# Mutating a minibinder against the RuvABC regulatory subunit

The surface this binder covers is mostly helical, with an N-terminal patch, a nearby loop and a C-terminal patch that mix hydrophobic and charged side chains. It belongs to the regulatory subunit of the RuvABC resolvasome from Pasteurellaceae, and the binder is a 66-residue, three-helix miniprotein.

Target sequence: MGFGPKLALAILSAMSVEQFAYAIEREELSKLTKIPGVGKKTAERLLVELKGKFKGVKQSDFFVESTHIPLSPSIESHSESSSDEAISALIALGYKPAEAEKMVKRVAKPELTSEQVIREALKAAL

Starting binder: GEEEESEEEKEMEEKFRLAMFLLSKSYPGESPTSVGIKALATFRKLVKSEKMMKKAIKIFLEMLDQ

Predicted complex (target, then binder):
Amino acid sequence: MGFGPKLALAILSAMSVEQFAYAIEREELSKLTKIPGVGKKTAERLLVELKGKFKGVKQSDFFVESTHIPLSPSIESHSESSSDEAISALIALGYKPAEAEKMVKRVAKPELTSEQVIREALKAAL
Amino acid sequence: GEEEESEEEKEMEEKFRLAMFLLSKSYPGESPTSVGIKALATFRKLVKSEKMMKKAIKIFLEMLDQ
């Protein structure tokens, strides 16, 4: 349950941002349940989690505080190179593997983290 | 020019911002970059337009720059 990528896609495909925000604010369960994959329980969760939260949609202050990211068990998974992690992330975005590799090679530096490489690669691709 | 964005482009921009918002609620412990990658991947399935994807990427990078 929750607001995974599939639910987000269904919401965005079914209605405009204004229609969705209106349905949440007015607690229109019937309109929410018309979204594919959204039943009554999911619609009720959307109301509980989102009512009163839309004040910043146009201003996009969703990442308000820099959260100090806890060290995940960084471990044995390929943190041997920020470049490899960045390439994998770009492939997850939908770039072809050869394209993702080229984007990363253009901007990679030894001192950059994978997140920094991803940001620089995306900037250069614009 | 002063931005003569089409209504379609403005709607898609709002949709990407909503995607970011929804996914940030689903992954509260994830970095802004990680959430943004998920949002961009979701948005790419929605629009399939390279032009719109470039706008979404610009919005994402601007949000990270504060």

Every structure and verdict here comes from computation, and none is a lab measurement. Each round mutates the template, meaning the best design so far. Residues belong to the binder unless marked as the target's.

## Round 1: L18I and T42M

L18, in helix 1, packs against target L12, V17, F20 and F54, while T42, in helix 2, touches target L9. Following L18I and T42M, the target is predicted to be bound worse than by the template.

I18 loses target F20 and F54. M42 adds target P5, but K45 comes off target L9 and L46 off target L12. Isoleucine branches closer to the backbone than leucine, which may limit its reach, though either mutation could be responsible.

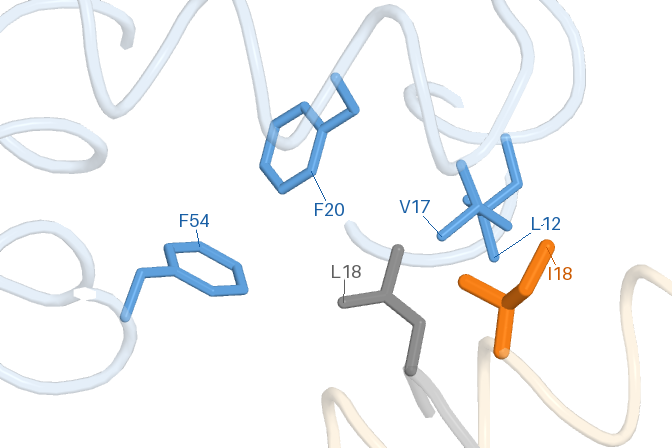
L18I near target L12, V17, F20 and F54, with the old side chain gray, the new one orange and target residues blue. Throughout, dashed lines are the polar contacts of just the one model drawn; the discussion ignores those that don't recur across predictions.

## Round 2: I37L and F60S

I37, in helix 2, rests on target L93, and F60, in helix 3, on target L122. Computationally, the binder carrying I37L and F60S binds far less favorably than the template.

The model finds no reliable pose. Trading an aromatic ring for a small hydroxyl is the more drastic change and could leave a cavity.

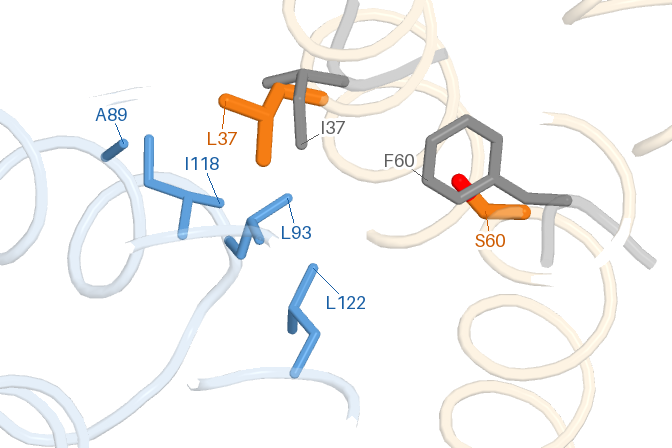
I37L and F60S near target A89, L93, I118 and L122.

## Round 3: E11L and L23E

In helix 1, E11 grazes target S16 and L23 packs against target P5. The E11L and L23E substitutions reduce predicted affinity.

Neither new residue holds a contact, and the binder shifts, pulling M20 off target F63 and F21 off target F62. A carboxylate is plausibly a poor partner for the nonpolar proline ring.

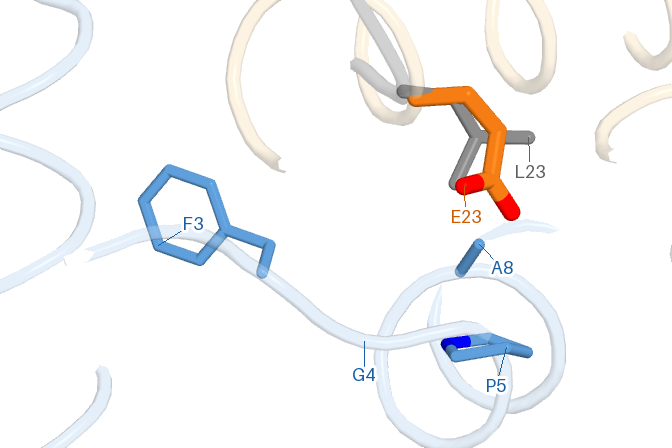
L23E near target F3, G4, P5 and A8.

## Round 4: E14F and S26G

In helix 1, E14 lies against target V17, and S26 packs on target F3 and hydrogen-bonds to its backbone. For E14F with S26G, the computed call is worse.

F14 gains target F54, but G26 only brushes target F3, the pose moves, and M20 loses target F63. The bulky ring, the missing hydrogen bond or both could be the cause.

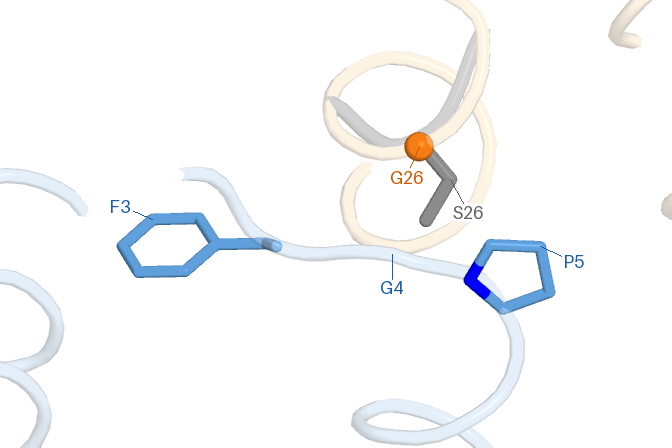
S26G near target F3, G4 and P5, with the old binder overlaid on the new pose.

## Round 5: S24D and L46S

S24, in helix 1, skims target F62, while L46, in helix 2, covers target L9, L12 and S13. With S24D and L46S, the target is expected to be bound less well than by the template.

Both new side chains lack stable contacts. The binder repositions, bringing K25 onto target A8 and R44 onto target L93, while E14 and K15 lose their hold. Serine is probably too small and polar to cover the target's leucines.

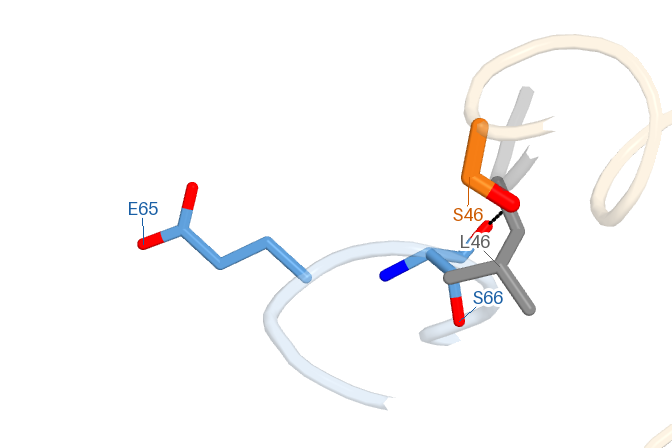
L46S with target E65 and S66, the old binder overlaid on the new pose.

## Round 6: L40Q and A41Y

L40 and A41, in helix 2, both touch target L93. In the model, the binder with L40Q and A41Y compares very unfavorably with the template.

No trustworthy pose emerges. Glutamine puts a polar amide against a leucine, and tyrosine may not fit where alanine does.

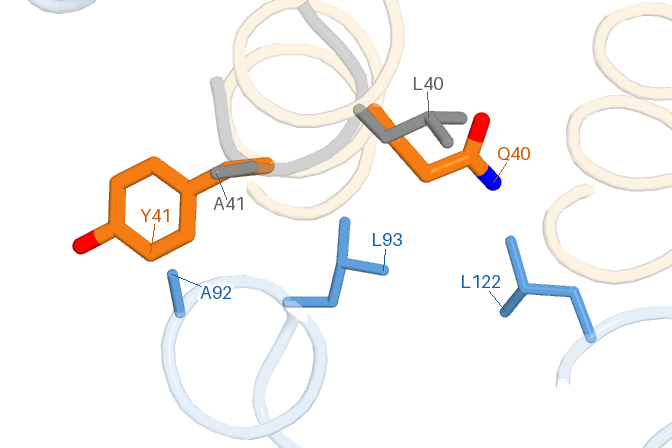
L40Q and A41Y near target A92, L93 and L122.

## Round 7: I37F and I57W

I37 contacts target L93, and I57, in helix 3, contacts target L122 and L126. I37F and I57W together sharply reduce predicted affinity.

The binder cannot be placed with confidence. Both mutations stay hydrophobic but add bulk, so crowding is a reasonable guess.

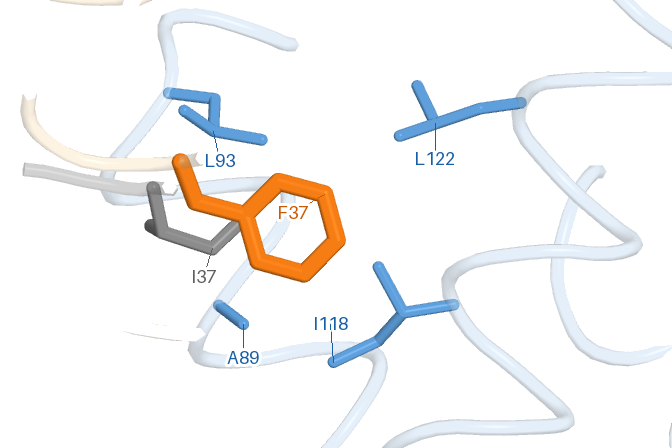
I37F near target A89, L93, I118 and L122.

## Round 8: T33Y and L46N

T33, early in helix 2, packs against target E115, and L46 against target L9, L12 and S13. The predicted call on T33Y with L46N is far worse.

The pose is too uncertain to read contacts from. Tyrosine may be oversized here, and asparagine, like serine earlier, offers little hydrophobic cover.

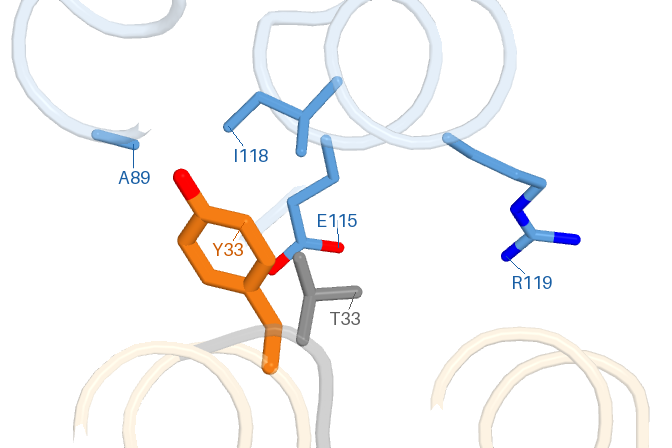
T33Y near target A89, E115, I118 and R119.

## Round 9: V35M and K58Y

V35, in helix 2, touches target F63, and K58, in helix 3, touches target L126. Following V35M and K58Y, the target should be bound worse than by the template, according to the model.

Both side chains look like sensible partners for nonpolar residues, but without a dependable pose there are no contacts to explain the drop.

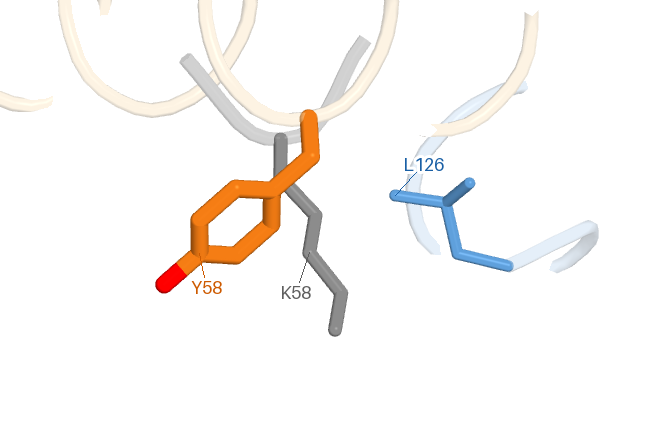
K58Y beside target L126.

## Round 10: E14A and K45R

E14 sits against target V17, and K45, in helix 2, against target L9. Computationally, the binder carrying E14A and K45R binds comparably to the template, which stays unchanged.

Both contacts survive, and E11 now packs on target S16 and hydrogen-bonds to the backbone of target V17. Position 14 apparently needs no charge, and arginine supplies an aliphatic stem much as lysine does.

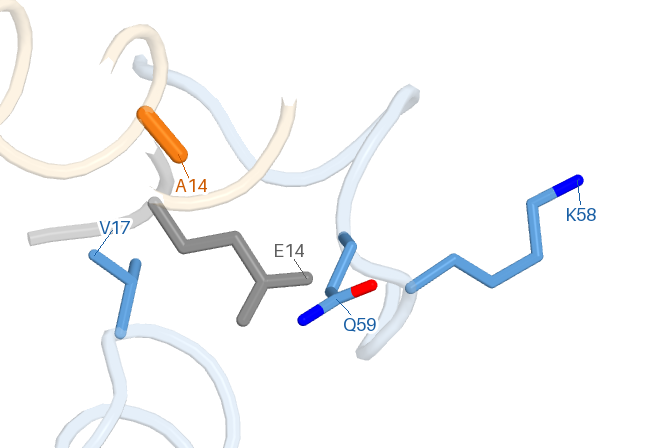
E14A near target V17, K58 and Q59.

## Round 11: E30P and L46R

E30, in the loop after helix 1, lightly touches target I69, while L46 covers target L9, L12 and S13. The E30P and L46R substitutions lower the modelled affinity.

P30 packs on target I69, but the pose changes. R46 ends up at target S60 and F63, hydrogen-bonding to the former's backbone, and E14 and K15 lose their contacts. Each polar replacement of L46 has accompanied a decline, suggesting a need for hydrophobicity, although none is tested alone.

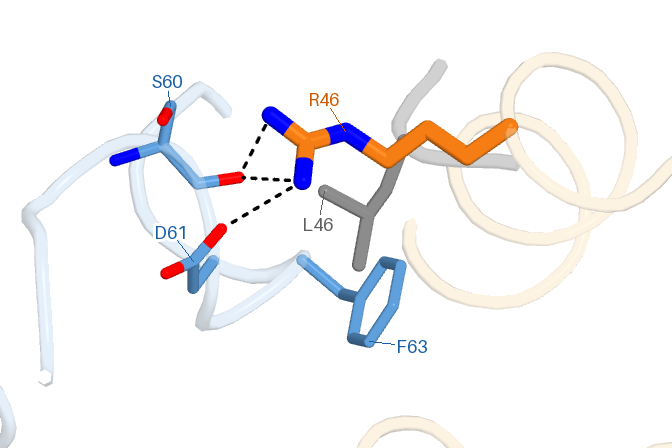
L46R near target S60, D61 and F63, with the old binder overlaid on the new pose.

## Round 12: E14S and T33V

E14 touches target V17, and T33 touches target E115. For E14S with T33V, the computed call is better, and this design becomes the template.

S14 keeps target V17, while V33 keeps target E115 and adds I118. Valine has threonine's shape with a methyl in place of the hydroxyl, which should suit an isoleucine neighbor. E11 gains the same contacts as in the neutral round 10, so V33 is a tempting explanation, but it is not isolated from S14.

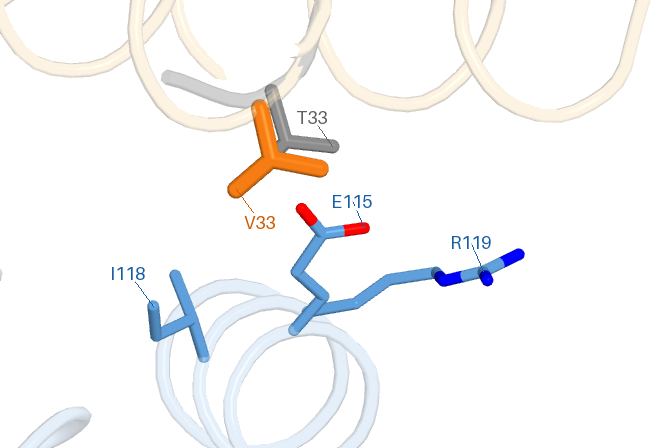
T33V near target E115, I118 and R119.

## Round 13: L18I and A19G

L18 packs against target L12, V17, F20 and F54, and its neighbor A19 grazes target L12. After L18I and A19G, the target is predicted to be bound far worse than by the template.

The binder shifts, leaving I18 on target V17, F54 and F62 and G19 without a lasting contact. T42 and K45 also come off target A8 and L9. As in round 1, isoleucine misses target F20, and glycine may additionally loosen the helix.

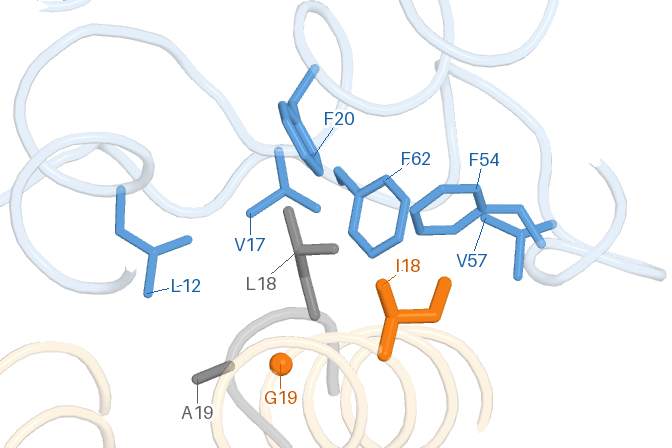
L18I and A19G near target L12, V17, F20, F54 and F62.

## Round 14: I37V and K54R

In this template, I37 touches target A89 and L93, and K54, in helix 3, touches target L126. The binder carrying I37V and K54R is computed to bind about as well as the template, so neither mutation is kept.

V37 holds target A89 but loses L93, R54 stays on target L126, and P32 picks up target I69. Both swaps preserve the side chain's character, which may be why they are tolerated.

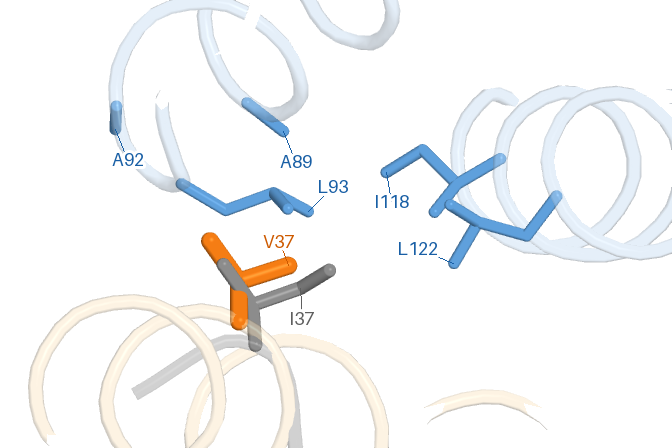
I37V near target A89, A92, L93, I118 and L122.

## Round 15: K45L and F60A

K45 lies on target L9, and F60 on target L122. K45L and F60A together reduce predicted affinity.

L45 retains its contact and I37 gains target I118, but A60 no longer reaches the target. Together with round 2, this suggests that position 60 needs a large side chain.

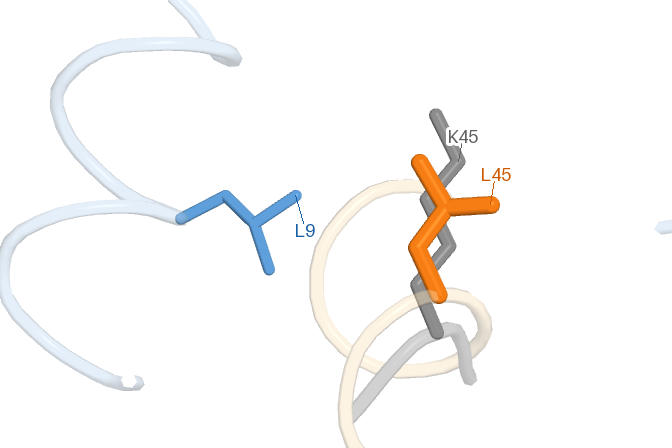
K45L beside target L9.

## Round 16: M20K and R44F

M20, in helix 1, packs against target F63, and R44, in helix 2, against target G94. The model's call on M20K with R44F is worse.

K20 leaves target F63 and only skims target T67, while F44 moves to target L93. New contacts from K25 and P32 evidently do not compensate. Flexible, nonpolar methionine probably suits the target's aromatic ring better than charged lysine.

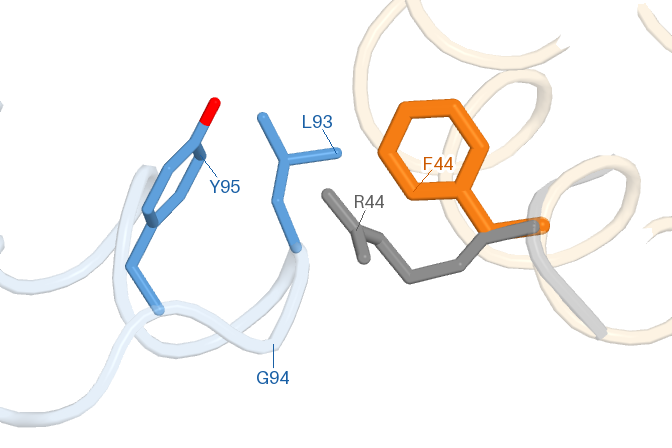
R44F near target L93, G94 and Y95.

## Round 17: R17Q and L61A

R17, in helix 1, only brushes target F62 in this template, while L61, in helix 3, packs along target R119 and K123. Following R17Q and L61A, the target is expected to be bound worse than by the template.

Q17 gains target F63, but A61 loses touch with the target. Leucine likely covers the aliphatic stems of those basic residues, which alanine is too short to do.

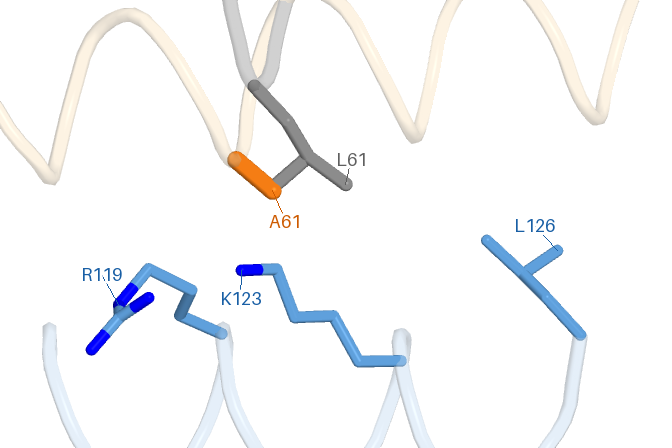
L61A near target R119, K123 and L126.

## Round 18: K10R and S26G

K10, in helix 1, has no consistent target contact, while S26 packs against target G2 and F3 and hydrogen-bonds to the latter's backbone. Computationally, the binder carrying K10R and S26G binds favorably compared with the template and replaces it.

R10 stays clear of the target and G26 only grazes it, but L23 gains target A8, K25 target F3, and Y27 target P5. Glycine may let the end of the helix settle closer. However, S26G accompanies a decline in round 4, with E14F on the earlier template, so any benefit may depend on context, and K10R could contribute.

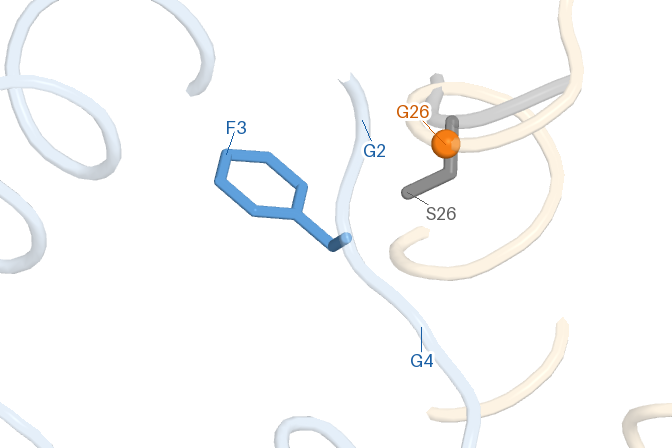
S26G near target G2, F3 and G4.

## The resulting design

The best design carries K10R, E14S, S26G and T33V. It is predicted to bind far better than the starting binder, with a confidently modelled interface.

Final binder: GEEEESEEEREMESKFRLAMFLLSKGYPGESPVSVGIKALATFRKLVKSEKMMKKAIKIFLEMLDQ

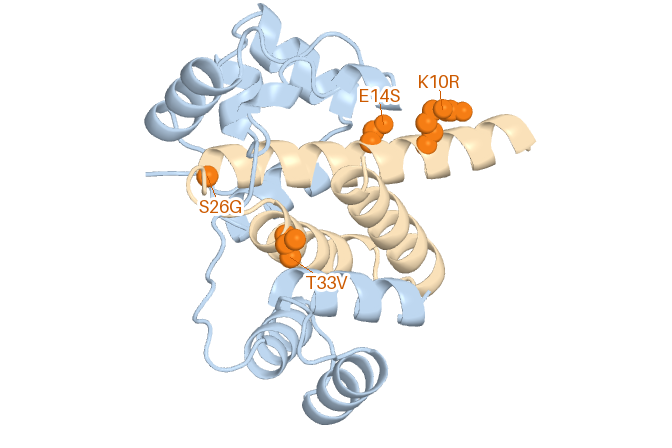
The whole final complex, with the target pale blue, the binder pale orange and side chains that differ from the start as orange spheres.

## What this target wants from a binder

Because the mutations come in pairs, preferences at single positions are inferences. On the target's N-terminal side, the predictions favor leucine at binder position 18 for target L12, V17, F20 and F54, at 46 for target L9 and L12, and at 23 for target P5. Methionine at 20 suits target F63, and the untested F21 and L22 pack against target L50. Small residues are accommodated at 14 and, in the final context, at 26.

On the C-terminal side, they favor modest aliphatic side chains, with valine at 33 for target I118, isoleucine or valine at 37 for target A89, leucine at 40 for target L93, and isoleucine at 57 for target L122 and L126. F60 and L61 appear to need their size. Polar contacts stay in place around this packing, including S31 with target E115, D65 with target R119, and K15 with the backbone of target L12.

The predictions argue against polar or charged replacements at 20, 23, 40 and 46, isoleucine at 18, and small residues at 60 or 61. They also discourage extra aromatic bulk, since every design that adds an aromatic side chain fares worse than its template.